Student: The target is an acyl carrier protein from Bacteroidota: MNVEQFIRRFAEQFDETPTHDFTVDTRFKENDEWSSMTALSLIAMVDESYSVRLTGDDIRQSSTIKDIYDIVSAKIPNQQA

The starting binder is this nanobody: QVQLVESGGGLVQAGGSLRLSCAASGFTLSSYVAAWYRQAPGKEREWVAAIDESGSTTRYADSVKGRFTISRDNAKNTVYLQMNSLKPEDTAVYYCNVNNLLDPDTDTEYWGQGTQVTVSA

The two are predicted to dock like this:
Amino acid sequence: MNVEQFIRRFAEQFDETPTHDFTVDTRFKENDEWSSMTALSLIAMVDESYSVRLTGDDIRQSSTIKDIYDIVSAKIPNQQA
Amino acid sequence: QVQLVESGGGLVQAGGSLRLSCAASGFTLSSYVAAWYRQAPGKEREWVAAIDESGSTTRYADSVKGRFTISRDNAKNTVYLQMNSLKPEDTAVYYCNVNNLLDPDTDTEYWGQGTQVTVSA
């Protein structure tokens, strides 16, 4: 799974925050746009883009974009190619 | 006992409409974000629509935009999915999901058992 593409897709869930502000170390829950709807948009994006389910518990356990990336990567079946 | 119960599924011809309901008992929906998912035979479950706690903000998957409308009535403790212009591709089991994603004292997520929607040509 490509981390740069994941960060871009993650950033797209935030309408008013520039994409370049997002890195693996970004604490996304501290963003002013973080809300229950942003969280649900993230869940929807992960389902649509990676075909895995990100849960509310996964989000509560996470602090950074890297935390979410690691959870999603672990749920994707063996990625070949 | 906490339950989400979906209803309103059935068999409908292409171009028809159905309204799904998701009724909660044992808890109050007003602090929960709600969503509908669907799973067709042989396919992975997919997200369909979502609505925030107050009903002010909604989102839809591209495949259903303009045809489906999610809504809620917090006084009736119920979430709805109005499905118009139905296509055979919409055939699936539809699941209601609610989350209290931001409450630090509650980490609850609930799923209903699903309701079958079948759209015939």

Where do they meet?

Tutor: On a mostly helical face of the target. Residues are numbered sequentially along each chain, not by an antibody scheme. The binder's V33 and A50 rest on target L40, L101 on target A39 and I43, and L102 on target W34, S35 and S36. Binder E53 and R59 hydrogen-bond to target S36 and S41 respectively, and E109 forms a salt bridge with target R53. From the nanobody's framework, W47 lies against target A44 and E48, and W111 against R53. All structures and binding changes here are computed predictions, not laboratory measurements.

Student: What happens with the first candidate, D52->Y in the binder's CDR2?

Tutor: It is predicted to diminish binding. D52 only grazes target M37, and with tyrosine the binder has no reliable placement. A bulky ring may not fit where the small acid sits, though the contacts cannot confirm that. The starting design stays.

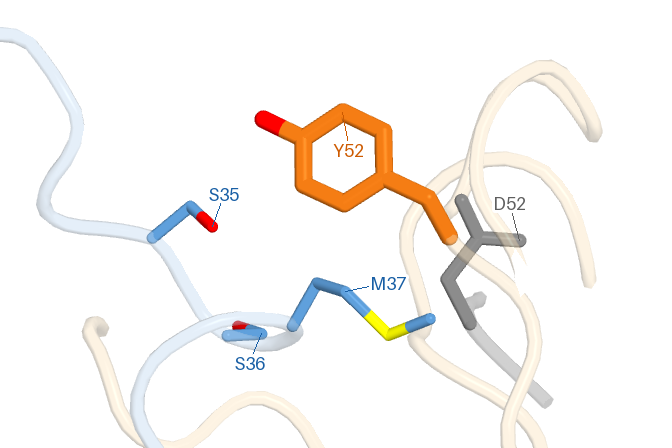
D52->Y near target S35, S36 and M37, with the old side chain gray, the new one orange and target residues blue. These views use one predicted model apiece and draw its polar contacts as dashes; the description keeps to bonds found in a majority of the models.

Student: What about A35->K in CDR1, with N99->S and D107->Q in CDR3?

Tutor: Together they give a predicted loss. Binder A35 and D107 have no steady target contact, and N99 merely brushes target G56. The candidate's pose is uncertain, so the contacts leave the loss unexplained.

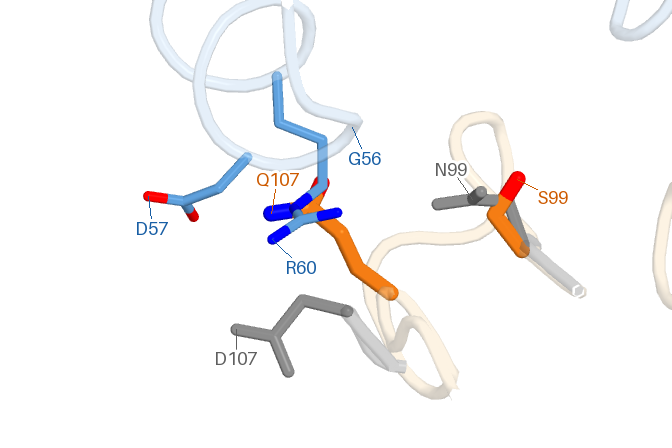
D107->Q and N99->S laid onto the earlier pose, near target G56, D57 and R60.

Student: And T57->Y in CDR2, with L102->M and D107->Y in CDR3?

Tutor: This is a predicted gain, and all three carry forward. Binder position 57 still touches target M37, while M102 keeps target S35 and S36 but loses W34. Unlike the aspartate, Y107 lies across target G56, D57 and R60 and hydrogen-bonds to the D57 backbone. Binder Y37 also gains target R53, and L101 gains G56. Trading a negative charge for a broad ring beside acidic D57 plausibly helps, but no substitution is isolated here.

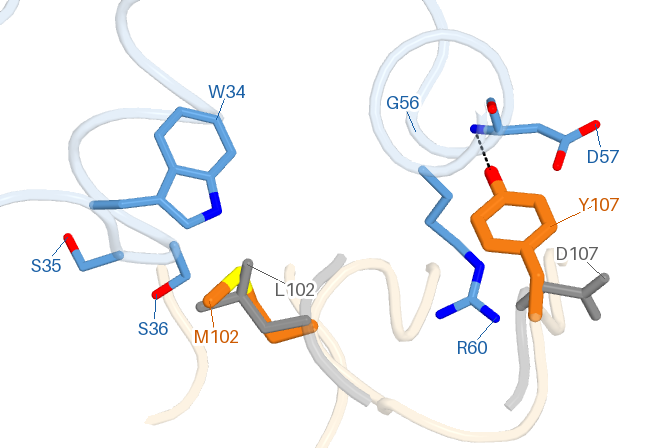
L102->M and D107->Y with target W34, S35, S36, G56, D57 and R60.

Student: From there, how do R59->N, M102->R and E109->Y fare?

Tutor: They are predicted to diminish binding sharply. They replace the binder side chains that hydrogen-bond to target S41, rest on S35 and S36, and pair with R53. No dependable pose emerges, and any of the three could be responsible.

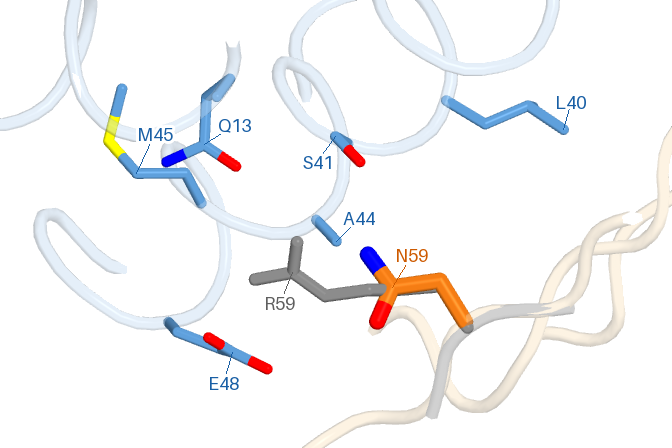
R59->N laid onto the earlier pose, near target Q13, S41, A44 and E48.

Student: What does N97->Q in CDR3 do alone?

Tutor: It brings a predicted loss. Neither the asparagine nor the longer glutamine touches the target steadily. Binder R45 even gains a backbone hydrogen bond to target R53, and M102 reaches target W34, so the contacts do not explain this result.

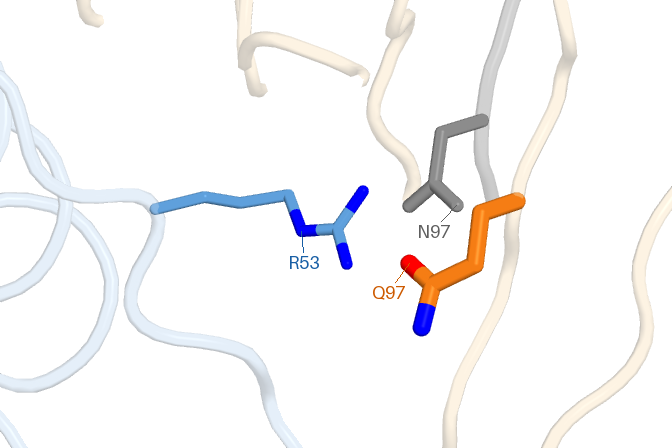
N97->Q with target R53.

Student: How about I51->N, P104->G and Y107->F?

Tutor: The predicted loss is large. In the best design so far, I51 in CDR2 skims target L40, and P104 in CDR3 skims target R60. Phenylalanine keeps the ring of Y107 but lacks its hydroxyl for bonding to the target D57 backbone. Glycine may also loosen the loop, and asparagine may disturb the binder's own packing. Without a reliable pose, these remain guesses.

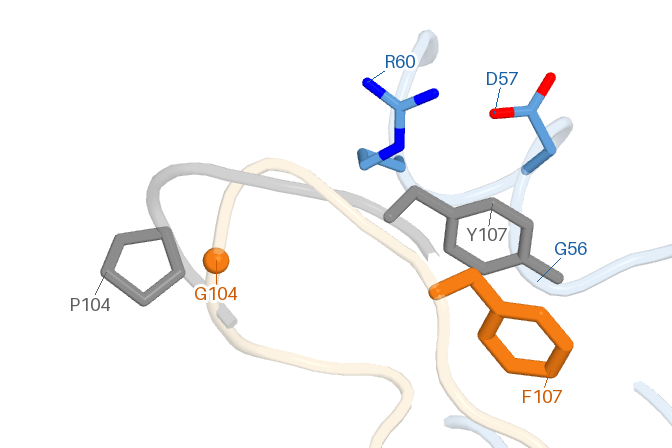
Y107->F and P104->G near target G56, D57 and R60.

Student: What follows from L101->W, M102->T and D103->Q, all in CDR3?

Tutor: A large predicted loss, with no settled pose. Beforehand, L101 fits against target A39 and G56, M102 covers target S35 and S36, and D103 makes a backbone hydrogen bond to target R60. Tryptophan could be too bulky and threonine too short, but their effects cannot be separated.

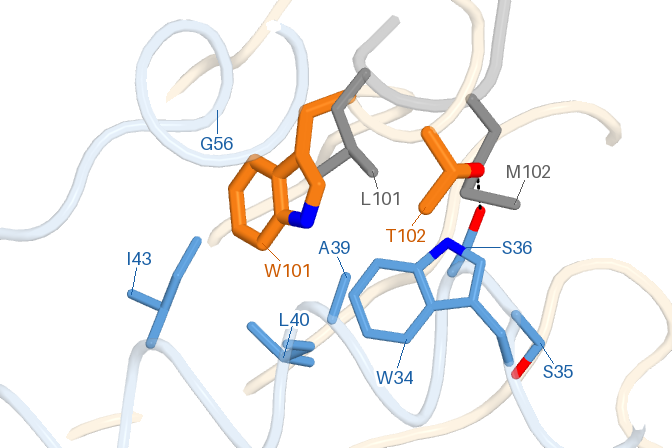
L101->W and M102->T near target W34, S35, S36, A39 and G56.

Student: And D103->S by itself?

Tutor: It is predicted to boost binding, and joins the best design so far. Serine keeps the backbone hydrogen bond to target R60, and binder N100 and L101 now make backbone bonds to that arginine too. M102 also picks up target W34. An acid might seem the natural partner for arginine, but this contact runs through the backbone. The smaller, neutral serine may let the loop settle more closely around R60.

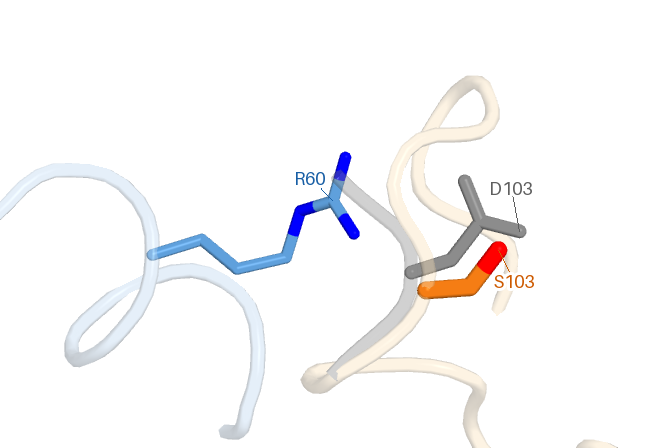
D103->S with target R60.

Student: What does L101->E do to that design?

Tutor: It is predicted to diminish binding greatly. The leucine sits against target A39, G56 and R60, whereas the glutamate candidate cannot be placed with confidence. Despite the positive R60 nearby, this spot probably needs a nonpolar side chain, since taking a charge out of water is costly.

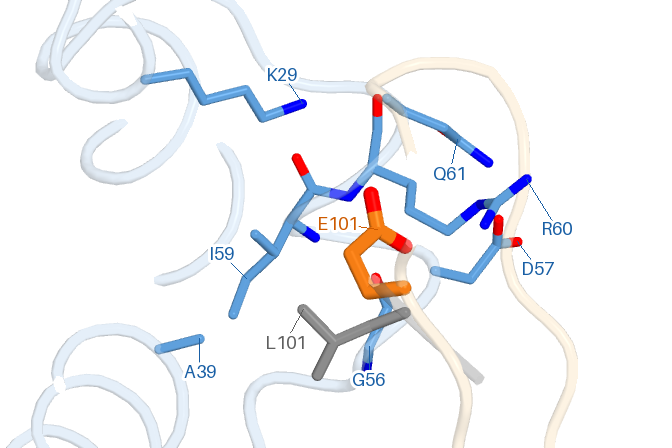
L101->E laid onto the earlier pose, near target A39, G56, D57 and R60.

Student: What about T106->I, further along CDR3?

Tutor: Predicted binding is essentially unchanged. Both side chains only brush target R60, so the extra hydrophobic surface seems to find little to cover. Binder L101 loses its contact with target A39, without an evident net cost. T106 stays.

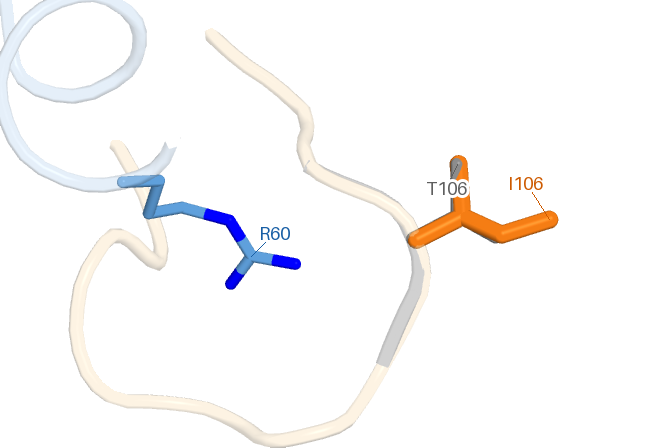
T106->I with target R60.

Student: How does the candidate with Y57->T, N99->E and L101->V do?

Tutor: It shows a large predicted loss. Binder T57 keeps target M37 but lacks the tyrosine's current contact with L40 and hydrogen bond to S41. E99 gains a hydrogen bond to the target G56 backbone. V101 touches target S36 and A39, giving up G56 and R60. The bonds from binder N100 to target R60 and from Y107 to target D57 also vanish, suggesting that the new bond cannot make up for a displaced CDR3.

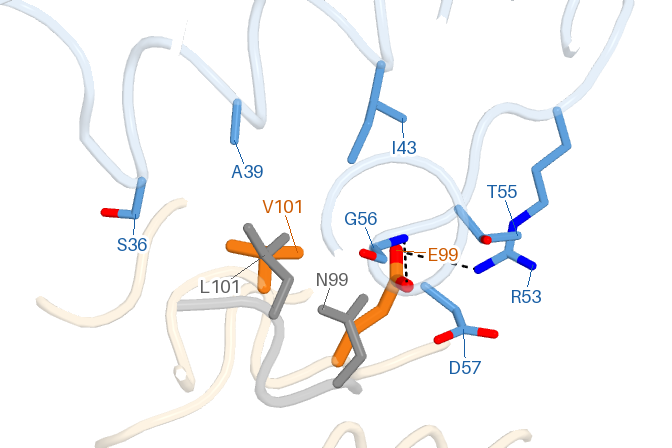
L101->V and N99->E near target S36, A39 and G56.

Student: And M102->S alone?

Tutor: That is predicted to diminish binding steeply. Methionine spans target W34, S35 and S36, while serine reaches only S35. Further away, binder Y37, W47 and Y57 lose their packing against target R53, D47 and L40 respectively. The long nonpolar side chain may help seat the whole binder.

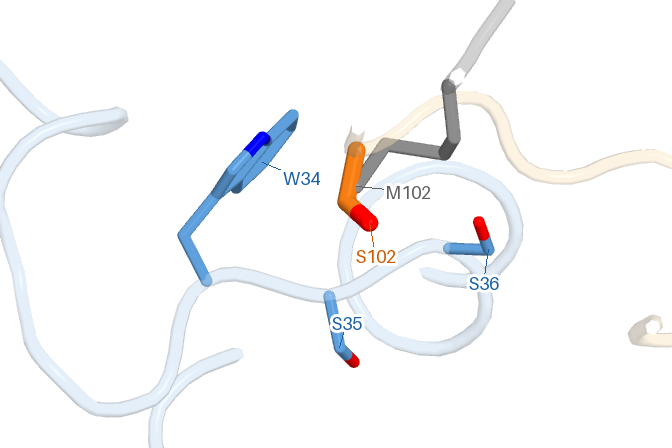
M102->S beside target W34, S35 and S36.

Student: What is the outcome of E109->K in CDR3?

Tutor: A large predicted loss. Glutamate forms the salt bridge with target R53, and with lysine no trustworthy pose remains. The likely reason is that reversing the charge turns attraction into repulsion.

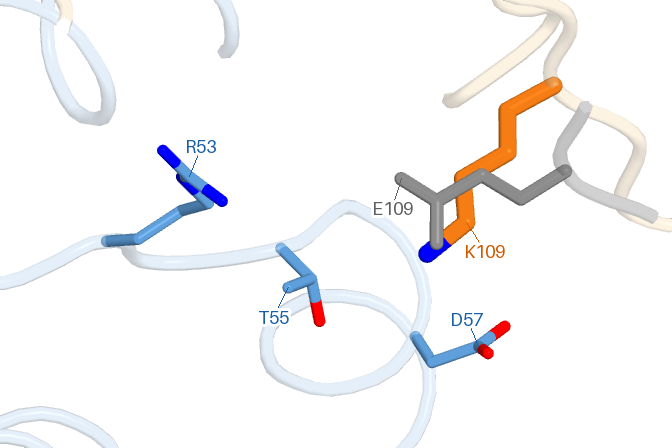
E109->K near target R53, T55 and D57.

Student: What about E53->V in CDR2, together with Y107->Q and E109->L?

Tutor: These are predicted to diminish binding severely. Valine cannot reproduce the side-chain hydrogen bond to target S36, glutamine lacks the ring that covers target G56, D57 and R60, and leucine has no charge for target R53. The pose is unresolved, as is each substitution's share of the loss.

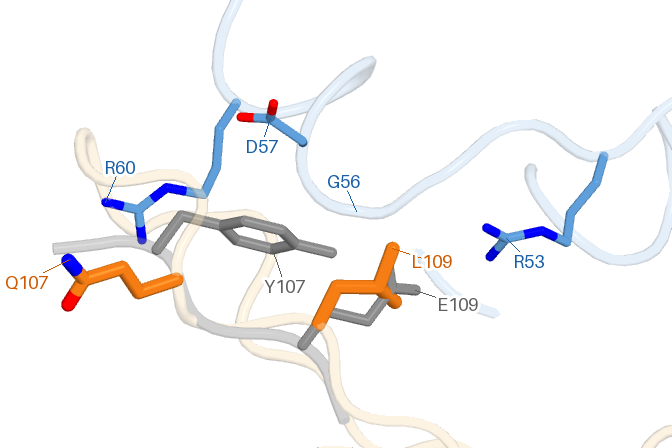
Y107->Q and E109->L laid onto the earlier pose, near target R53, G56, D57 and R60.

Student: And N97->V, L101->T and E109->D?

Tutor: The result is a large predicted loss, with no clear placement. Binder N97 has only a glancing contact with target R53. Threonine offers less nonpolar surface than leucine to target A39 and G56, and aspartate keeps the charge but may fall short of R53. This combination cannot show whether aspartate alone would be tolerated.

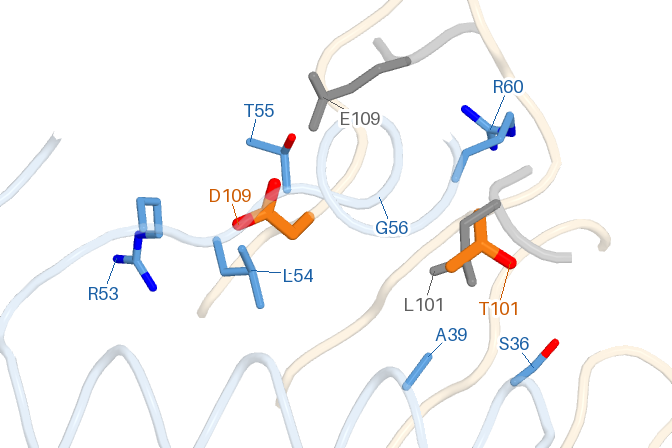
L101->T and E109->D near target A39, R53, G56 and R60.

Student: How does L101->Y fare?

Tutor: It is predicted to diminish binding markedly. Leucine's fit against target A39, G56 and R60 gives way to an uncertain pose. Tyrosine is probably too large and rigid here. Taken with the glutamate result, this suggests that both shape and nonpolar character matter.

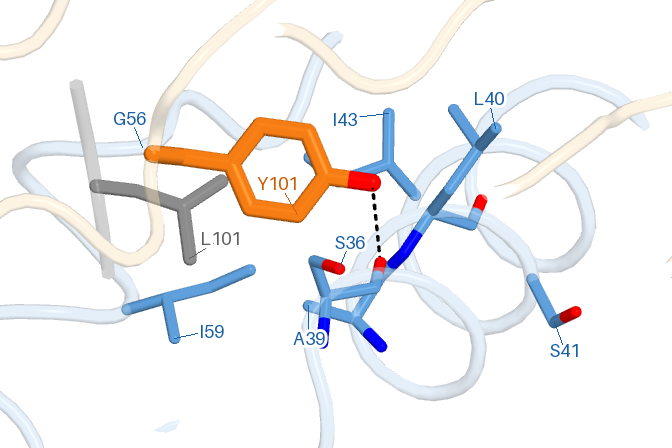
L101->Y near target A39, I43, G56 and I59.

Student: What happens with R59->W in CDR2?

Tutor: There is a large predicted loss. In the best design so far, R59 hydrogen-bonds to target Q13 and S41, lies along S41 and A44, and forms a salt bridge with E48. Tryptophan leans on target M37 and L40 instead. Binder L101 gains target I59, but W47, Y57 and W111 lose packing against target D47, L40 and R53 respectively. Hydrophobic contact apparently cannot replace arginine's charge and hydrogen bonds.

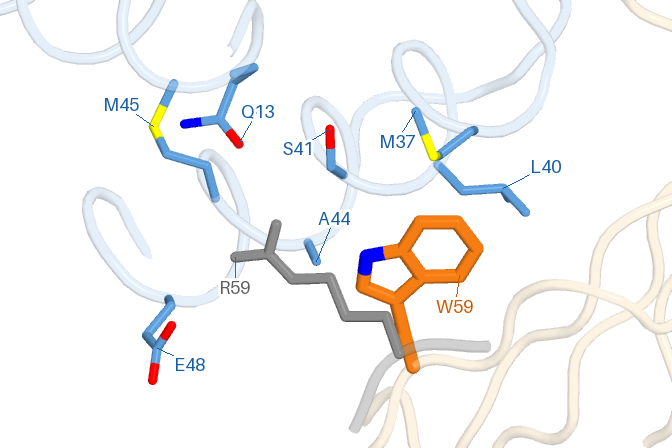
R59->W among target Q13, M37, L40, S41, A44 and E48.

Student: What about A50->W in CDR2, with T106->W and Y107->Q?

Tutor: A heavy predicted loss follows, and the binder finds no convincing position. The small A50 already touches target L40, so tryptophan may crowd it. T106 hardly meets target R60, while replacing Y107 removes the ring lying on target G56, D57 and R60. The cause could be crowding, lost contact or both.

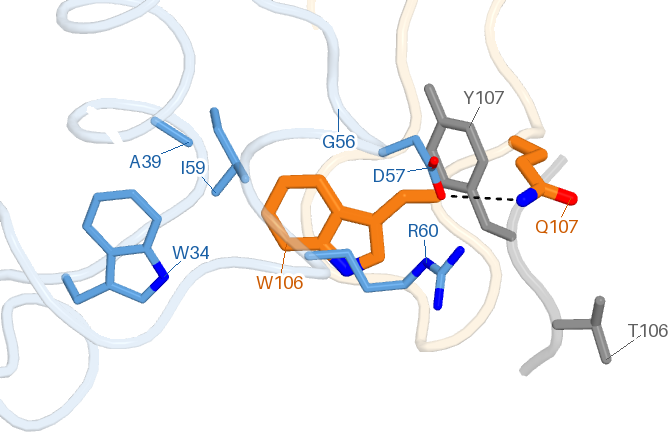
Y107->Q and T106->W near target G56, D57 and R60.

Student: And Y57->G in CDR2?

Tutor: It is predicted to boost binding, and is kept. Tyrosine touches target M37 and L40 and hydrogen-bonds to S41, whereas glycine scarcely reaches M37. However, binder D52 now rests against target M37, and R59 adds a hydrogen bond to the target S41 backbone. Glycine's small size or backbone freedom may let these neighbors fit better, outweighing the ring's own contacts.

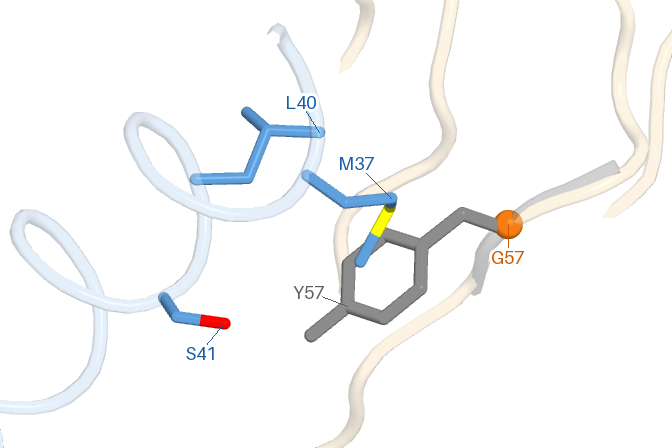
Y57->G beside target M37, L40 and S41.

Student: Which design is best overall?

Tutor: The one with this sequence: QVQLVESGGGLVQAGGSLRLSCAASGFTLSSYVAAWYRQAPGKEREWVAAIDESGSGTRYADSVKGRFTISRDNAKNTVYLQMNSLKPEDTAVYYCNVNNLMSPDTYTEYWGQGTQVTVSA

Relative to the start, it carries T57->G, L102->M, D103->S and D107->Y. Its predicted gain is large, and its interface is modelled with confidence.

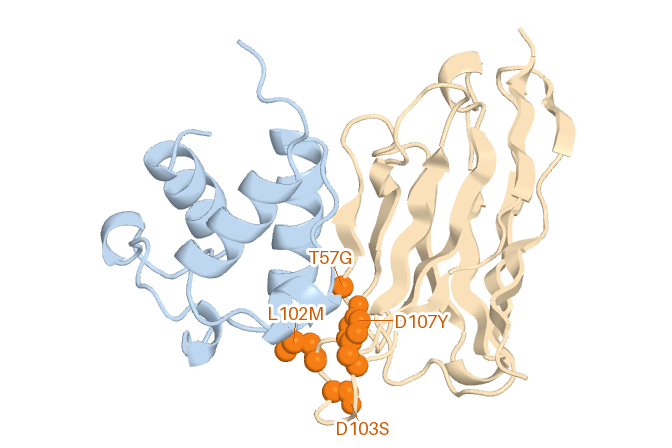
The whole final complex, with the target pale blue, the binder pale orange and the side chains that differ from the start as orange spheres.

Student: So what does this target want from a binder?

Tutor: The predictions favor nonpolar side chains of the right shape, supported by matched charges. Single substitutions make the clearest case for leucine at binder position 101 against target A39 and G56, a long nonpolar residue such as methionine at 102 over target W34 to S36, arginine at 59 for target Q13, S41 and E48, and glutamate at 109 for target R53.

They also favor glycine at binder position 57 and serine at 103, which seem to help CDR2 settle and the CDR3 backbone engage target R60. Tyrosine at 107 appears to suit target G56, D57 and R60, though that evidence comes only from combined substitutions. The binder's framework Y37, W47 and W111 add aromatic contacts, but are never varied.

The predictions argue against glutamate or tyrosine at 101, shortening 102 to serine, reversing the charge at 109, and tryptophan at 59. Less strongly, they disfavor tyrosine at 52 and glutamine at 97.